The site on this target, a thioredoxin family protein from Kangiella, posed a mixed chemical problem. Its helical surface set glutamates, which are costly to bury without polar partners, among aromatic and aliphatic side chains, with a loop and a β-strand alongside. A nanobody had to accommodate both kinds of chemistry at once.

Target sequence: MPNREEIILYTTFGCHLCEQVEAMIFALNEKKNLTKTHEVIAFDIIDDEKILEEYRTTIPVLKNRTTNEKLFWPFTFEELEKWFYRS

Starting nanobody: QVQLQESGGGLVQAGGSLRLSCAASGRTISTYILGWFRQAPGKEREFVAAVGSRTGSTYNADSVKGRFTISRDNAKNTVSLQMNSLKPEDTAVYYCAAFERDGSGVLGYAYWGQGTQVTVSS

In silico complex, binder last:
Amino acid sequence: MPNREEIILYTTFGCHLCEQVEAMIFALNEKKNLTKTHEVIAFDIIDDEKILEEYRTTIPVLKNRTTNEKLFWPFTFEELEKWFYRS
Amino acid sequence: QVQLQESGGGLVQAGGSLRLSCAASGRTISTYILGWFRQAPGKEREFVAAVGSRTGSTYNADSVKGRFTISRDNAKNTVSLQMNSLKPEDTAVYYCAAFERDGSGVLGYAYWGQGTQVTVSS
Repeated sequence: MPNREEIILYTTFGCHLCEQVEAMIFALNEKKNLTKTHEVIAFDIIDDEKILEEYRTTIPVLKNRTTNEKLFWPFTFEELEKWFYRS
Repeated sequence: QVQLQESGGGLVQAGGSLRLSCAASGRTISTYILGWFRQAPGKEREFVAAVGSRTGSTYNADSVKGRFTISRDNAKNTVSLQMNSLKPEDTAVYYCAAFERDGSGVLGYAYWGQGTQVTVSS
């Protein structure tokens, strides 16, 4: 398979903003066919004590696993798209 | 397999309201993220609104914010779109969609309706 950039969405159950970000990602996929170039993996922060400590107050957070670049809420749809498709 | 069928489209004057409904069959959709998309002639399909399954939080496209409200009724296995203050630029075929994660993969499976026409006259 082609190399797809791995993106982690740090989330947990009950996170309203995290669900909003998931909806934005679905919308981006319909616009840009995101799955051709990216894989987005939800990670529940409760599942790892170090991850929970790092992100408990900042979720939703997107992280590019390869570059370690992060995107923190708040952001617009345009900012999200630019972040996925940086030049 | 989920089948989605939209209803409630039609012709309405600018400033008016319409309520679209989408009925799901084959499976319950209570765990799916649900959305509405639209496609105007000569344009790409665009996102309108979505509602989550876990908290019921919503996200609306900027072009419809404050005018459209998405809602879900898990008991009836439906999703609806209340469209107020309609404008001619809202004229489009409106599509209902349901999205299921693939394990931890956020972008899993998508199911689409056949669409319903909304025409807003001036």

The structures and effects on binding described here were computed, so they are plausible estimates rather than measurements. Residues are numbered sequentially along each chain, not by an antibody scheme.

In the starting model, the binder's CDR2 gathered around target Glu19, while CDR3 paired with the strand at target Val40 and Ala42 and covered the helix at Ile25 and Phe26. Framework residues met target Ala27 and Glu30. Each candidate was made from the working design, the best one so far.

Bearing the Ser57→Tyr substitution in CDR2, the binder was predicted to bind far less strongly. The serine had hydrogen-bonded to the backbone of target His16, whereas the tyrosine candidate could not be placed reliably. The ring may have been too large for so close an approach.

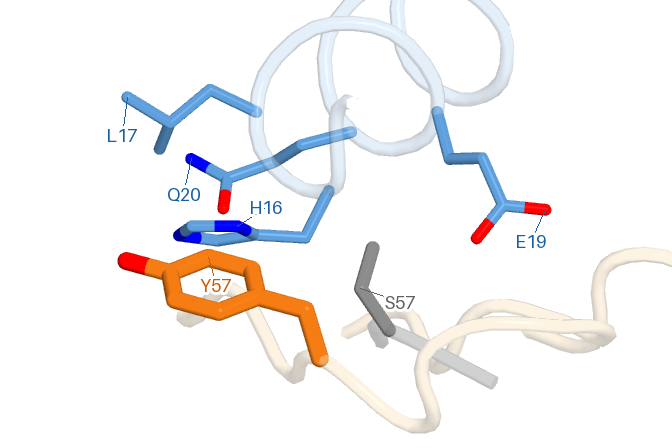
Ser57→Tyr near target His16, Glu19 and Gln20, with the old side chain gray, the new one orange and target residues blue. In every panel, a dashed line is a polar contact in that particular model; the text follows the consensus of the predictions, so the two can differ.

The computed effect of Ile33→Arg in CDR1 with Leu107→Glu in CDR3 was a large reduction in binding. Ile33 had rested against target Glu22, and Leu107 against target Ile25, Asn29, Leu34 and Thr35. No dependable pose emerged. Placing a charge on that partly hydrophobic patch was a plausible cause, though neither substitution was tested alone.

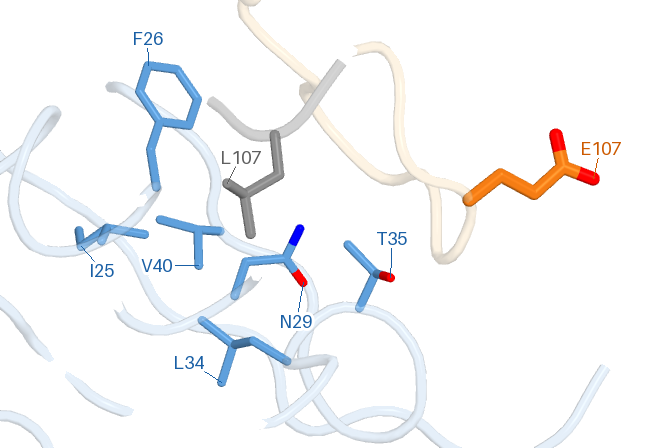
Leu107→Glu, overlaid on the earlier pose, near target Ile25, Asn29 and Leu34.

Given Thr55→His in CDR2, the model expected diminished binding. Threonine had hydrogen-bonded to target His16 and Glu19. Histidine kept the backbone bond to Glu19 and reached target Phe13 and the Gly14 backbone, but these gains apparently did not repay the loss of the hydroxyl's bonds.

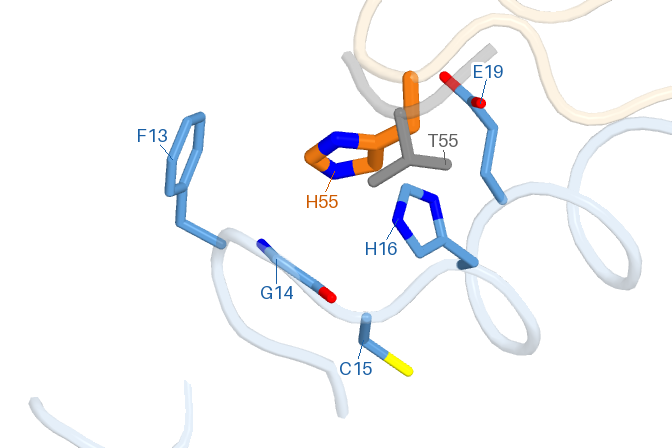
Thr55→His beside target Phe13, Gly14, His16 and Glu19.

According to the prediction, Leu107→Tyr made the binder better at holding the target. Tyrosine left the leucine's helical patch, hydrogen-bonded to target Glu22 and lay against target Val40 and Ala42. The strand pairing moved from binder Ser104 and Val106 to Gly105 and Tyr107, so the gain may have reflected a rearranged loop. This became the working design.

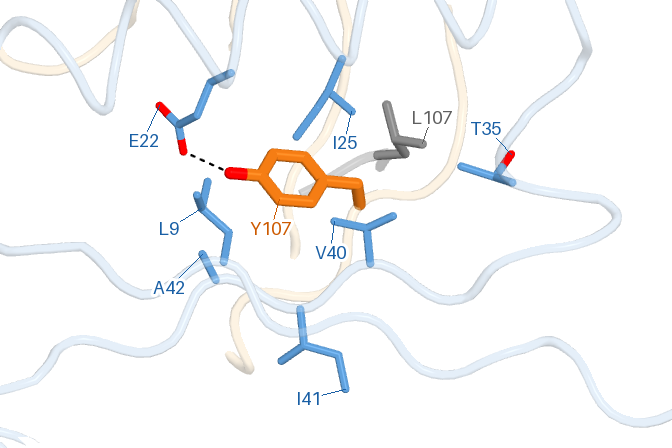
Leu107→Tyr among target Glu22, Ile25, Val40 and Ala42.

Bearing Thr55→Gly and Gly105→Arg, the binder was expected to bind less strongly. Position 55 lost its hold on target Gly14, His16 and Glu19. In CDR3, arginine only grazed the strand where glycine had bonded to target Ala42, and the pose shifted. Losing the threonine again looked costly, although either change could have contributed.

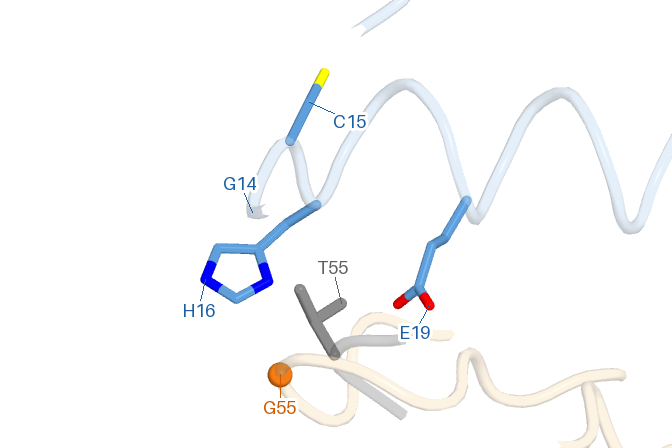
Thr55→Gly beside target Gly14, His16 and Glu19.

The modelled effect of Arg54→Ile, Phe99→Leu and Gly105→Asn, judged against the working design, was a reduction in binding. In CDR2, Ile54 kept the backbone bond to target Glu19 and added contact with Phe13. In CDR3, Leu99 retained target Phe26 but gave up Ile25 and Asn29, while Asn105 preserved the bond to target Ala42. These contacts did not single out a cause.

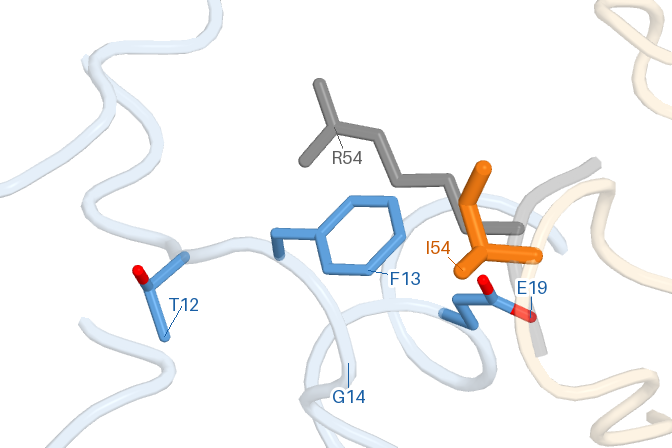
Arg54→Ile near target Phe13, Gly14 and Glu19.

Given Gly56→Tyr and Gly105→Val, predicted binding was diminished. Both glycines had made backbone hydrogen bonds, to target Glu19 and Ala42 respectively, and neither replacement kept its bond. Tyrosine scarcely reached Glu19, and valine leaned on target Ile41. Added side chains may have disturbed backbone shapes that glycine adopts easily.

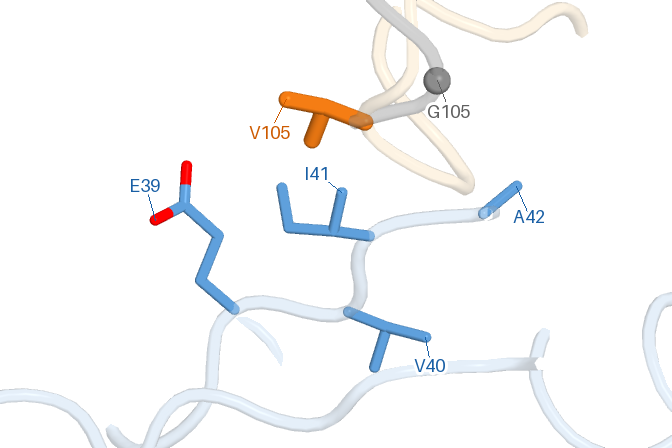
Gly105→Val alongside target Glu39, Val40, Ile41 and Ala42.

According to the prediction, Ile33→Leu made the binder worse at holding the target. Leucine kept the isoleucine's contacts with target Glu22 and Phe26 and added Ala23, so the contacts did not explain the loss. The β-branched shape may simply have suited this CDR1 position better.

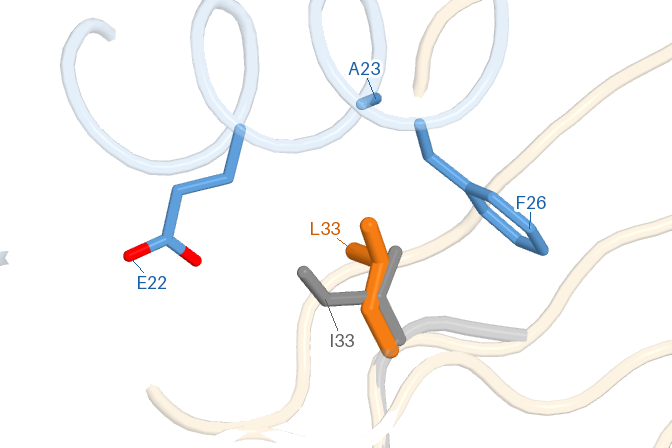
Ile33→Leu against target Glu22, Ala23 and Phe26.

Bearing Ile33→Leu together with Tyr107→Leu, the binder was predicted to bind less strongly. Leu33 touched target Ala23 and Phe26 but no longer Glu22. Leu107 returned to the patch around target Ile25 and Leu34, surrendering the tyrosine's bond to Glu22. The result agreed with the earlier single substitutions at both positions.

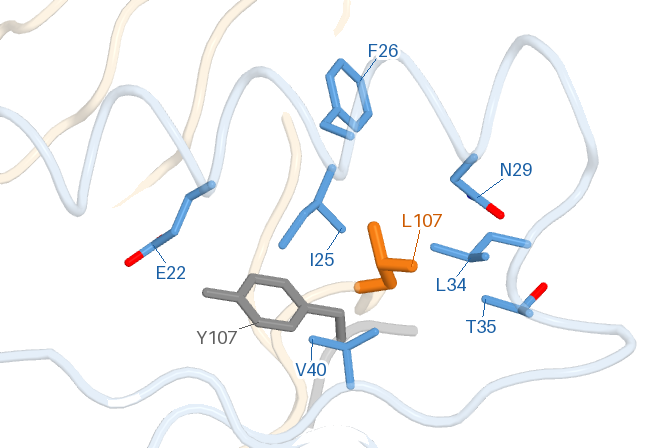
Tyr107→Leu among target Glu22, Ile25, Leu34 and Val40.

The computed effect of Gly105→Asn alone was a reduction in binding. Asparagine lay against target Ile41 instead of pairing with Ala42, and binder Ser104 and Val106 resumed their strand bonds. The pose shifted and binder Gly56 lost its bond to target Glu19, suggesting that a CDR3 change could unsettle CDR2.

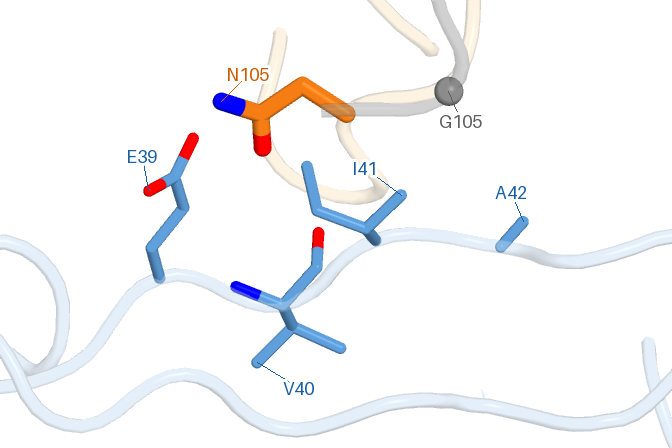
Gly105→Asn alongside target Val40, Ile41 and Ala42.

Given Ser53→Pro, Phe99→Leu and Gly105→Asn, the model expected improved binding. Pro53, like the serine, only brushed target Glu19, and Leu99 kept just Phe26 of its target partners. Asn105 hydrogen-bonded to target Glu39 and touched Ile41, with binder Ser104 and Val106 taking over the strand pairing. The last two substitutions had fared worse alongside Arg54→Ile, so proline may have helped by stiffening CDR2, though it was never tested alone. All three were carried forward.

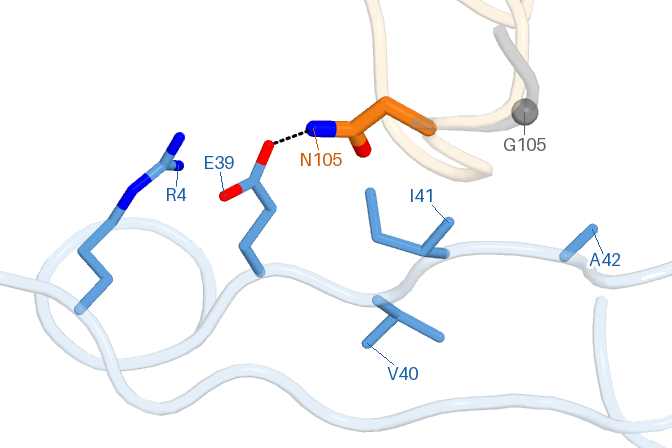
Gly105→Asn near target Glu39, Ile41 and Ala42.

According to the prediction, Arg54→Ile with Ala110→Val made the binder better at holding the target. Ile54 gave up the arginine's salt bridges to target Glu19 and Glu22 but kept its contact with Phe13 and backbone bond to Glu19. In CDR3, Val110 settled against target Phe26, which alanine had hardly reached. That packing may have supplied the gain, but the pair was not separated. Both joined the working design.

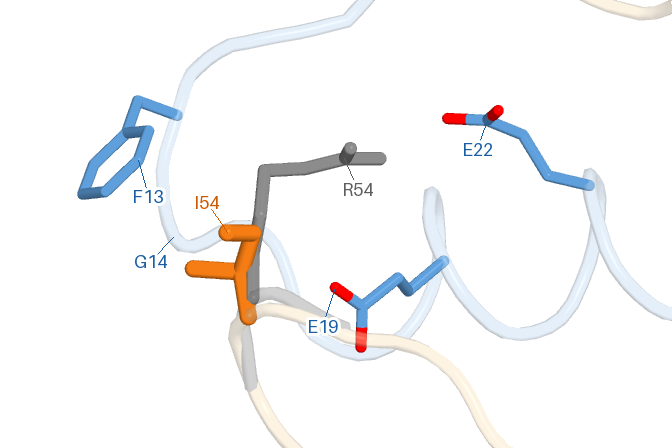
Arg54→Ile near target Phe13, Glu19 and Glu22.

Bearing Ser57→Ala and Tyr107→Leu, the binder was expected to bind more strongly. Alanine traded the serine's hydrogen bond to target His16 for a backbone bond to Glu19, nestling against both residues and Gln20. Tyr107 had by now left target Glu22 and was bonding to Asn29 and Glu30; leucine instead covered target Ile25, Asn29, Leu34 and Thr35. The tyrosine's earlier advantage may therefore have depended on the earlier loop arrangement. Both substitutions were kept.

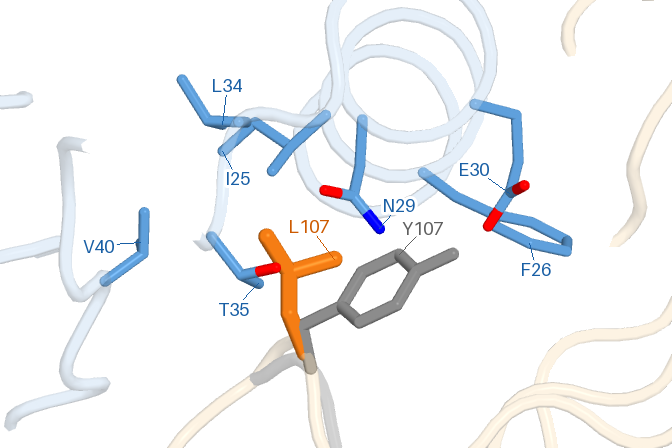
Tyr107→Leu among target Ile25, Asn29, Glu30 and Leu34.

The modelled effect of Tyr59→Val in CDR2 was roughly neutral. Valine retained the tyrosine's contacts with target Ala23, Met24 and Phe77 and added Gln20, suggesting that this nonpolar patch did not require a ring. The working design kept tyrosine.

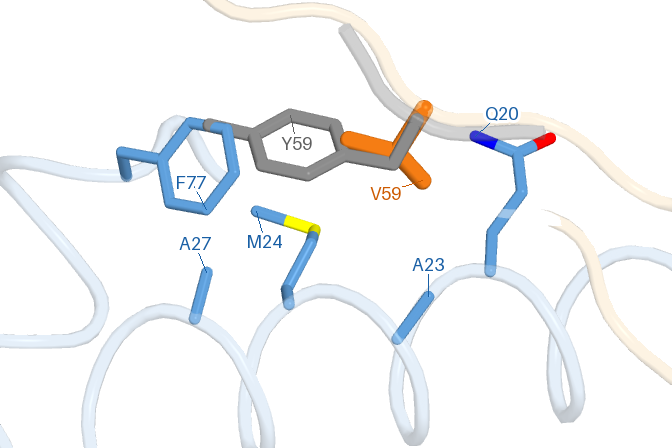
Tyr59→Val against target Gln20, Ala23, Met24 and Phe77.

Given Arg101→His and Val106→Thr in CDR3, the model expected essentially unaltered binding. Histidine replaced a salt bridge to target Glu22 with a hydrogen bond. Threonine, similar in shape to valine, kept the strand contacts and added a bond to the backbone of target Val40. The changes may have been individually harmless or mutually offsetting, and neither was adopted.

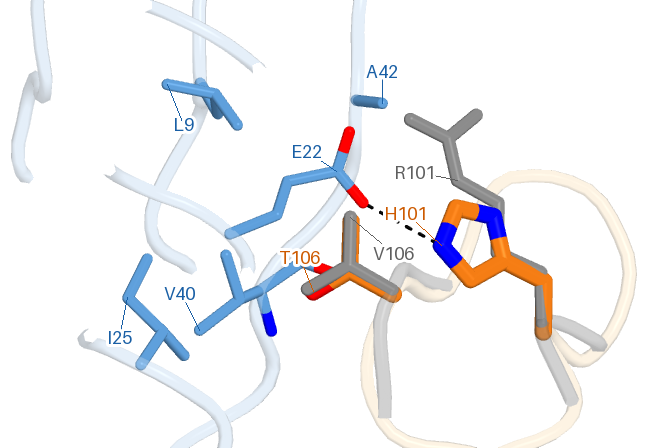
Val106→Thr and Arg101→His near target Glu22, Val40 and Ala42.

According to the prediction, Leu99→Tyr made the binder worse at holding the target. Tyrosine stayed on target Phe26 and gained a hydrogen bond to Asn29, but binder Val110 lost its contact with Phe26. The larger ring perhaps competed with the valine for that surface.

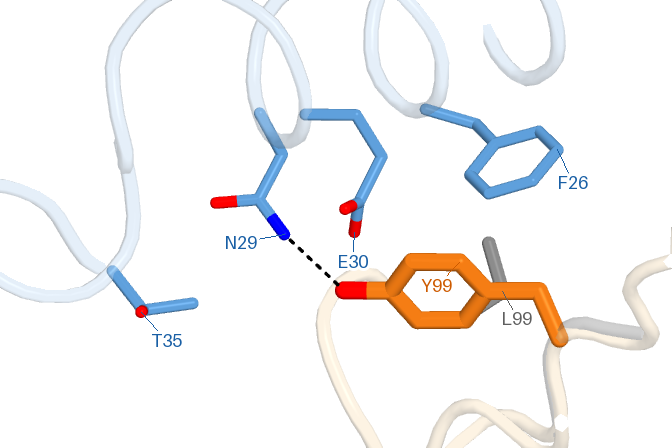
Leu99→Tyr beside target Phe26, Asn29 and Glu30.

Bearing Gly52→Lys in CDR2, the binder was predicted to bind far less strongly. Glycine had made only glancing contact with target Glu19, and the lysine candidate yielded no trustworthy pose. Despite the appeal of a positive charge near glutamates, the loop probably lacked room for a long side chain.

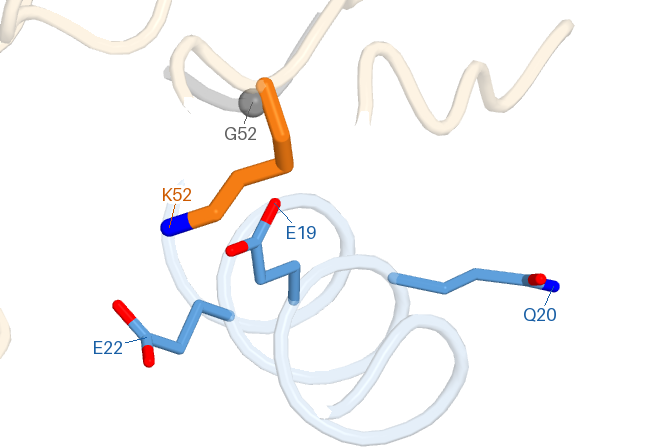
Gly52→Lys near target Glu19, Gln20 and Glu22.

The computed effect of Ala57→Leu with Leu107→Phe was a large reduction in binding. Leu57 still touched target His16 and Gln20, but both it and binder Gly56 lost their backbone bonds to target Glu19. Phe107 kept the leucine's partners and added target Val40. Bulk at 57 was the likelier cause, given the earlier tyrosine there, although the phenylalanine could not be cleared.

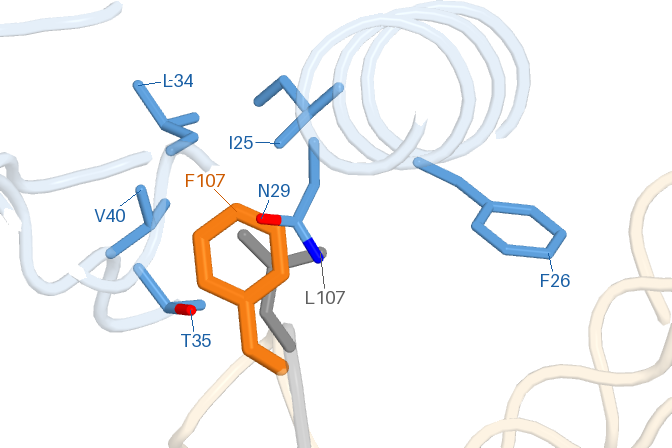
Leu107→Phe among target Ile25, Asn29, Leu34 and Val40.

Given Ser104→Ile in CDR3, predicted binding was about the same. The backbone bond to target Ala42 persisted, and new contact with target Ile41 brought no evident benefit. This position seemed to work mainly through its backbone, and serine stayed.

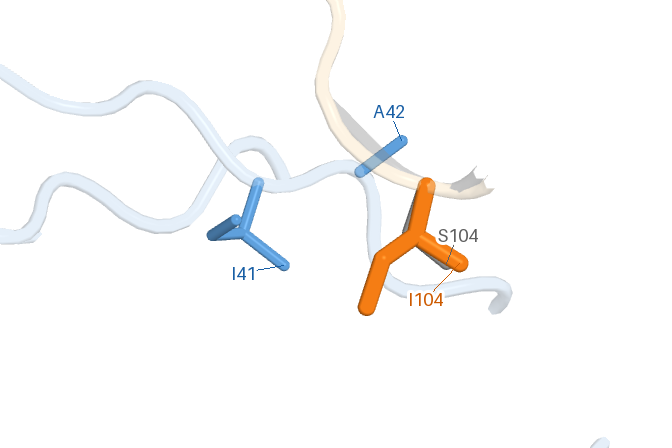
Ser104→Ile beside target Ile41 and Ala42.

The best design overall carried Ser53→Pro, Arg54→Ile, Ser57→Ala, Phe99→Leu, Gly105→Asn and Ala110→Val, with position 107 back at its original leucine. It was predicted to bind far better than the starting nanobody, through a confidently modelled interface.

Final sequence: QVQLQESGGGLVQAGGSLRLSCAASGRTISTYILGWFRQAPGKEREFVAAVGPITGATYNADSVKGRFTISRDNAKNTVSLQMNSLKPEDTAVYYCAALERDGSNVLGYVYWGQGTQVTVSS

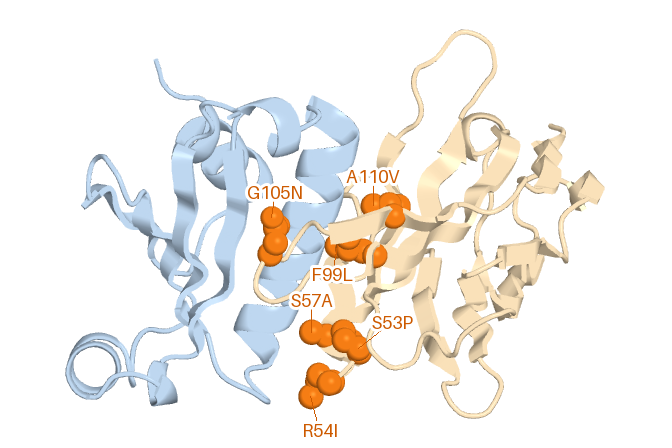
The final complex, with the target pale blue, the binder pale orange and side chains that differ from the start as orange spheres.

The predictions favored, above all, a compact CDR2 that met target Glu19 with backbone hydrogen bonds from binder positions 54 to 57 and the hydroxyl of Thr55. That meant glycine at 52 and 56, threonine at 55 and a small residue at 57. Every candidate that enlarged one of these four fared worse. Pro53 and Ile54 suited this arrangement, though their individual contributions remained unknown.

In CDR3, the models favored backbone pairing from binder positions 104 and 106 to target Ala42 and Val40, with some freedom in those side chains. Asn105 appeared in an improved candidate only in combination. Position 101 offered target Glu22 a polar partner, apparently without needing a full charge.

Across the helix, the predictions preferred moderately sized hydrophobic residues: binder Ile33, Leu99 and Val110 around target Phe26, binder Leu107 against target Ile25 and Leu34, and either tyrosine or valine at 59. Tyrosine at 107 was favored in one loop arrangement. The framework's Phe37, Arg45, Phe47 and Trp112 completed the interface around target Ala27 and Glu30 but were never varied. Besides bulk in the tight part of CDR2, the predictions argued against leucine at 33, tyrosine at 99, and placing charges at 33 and 107 together.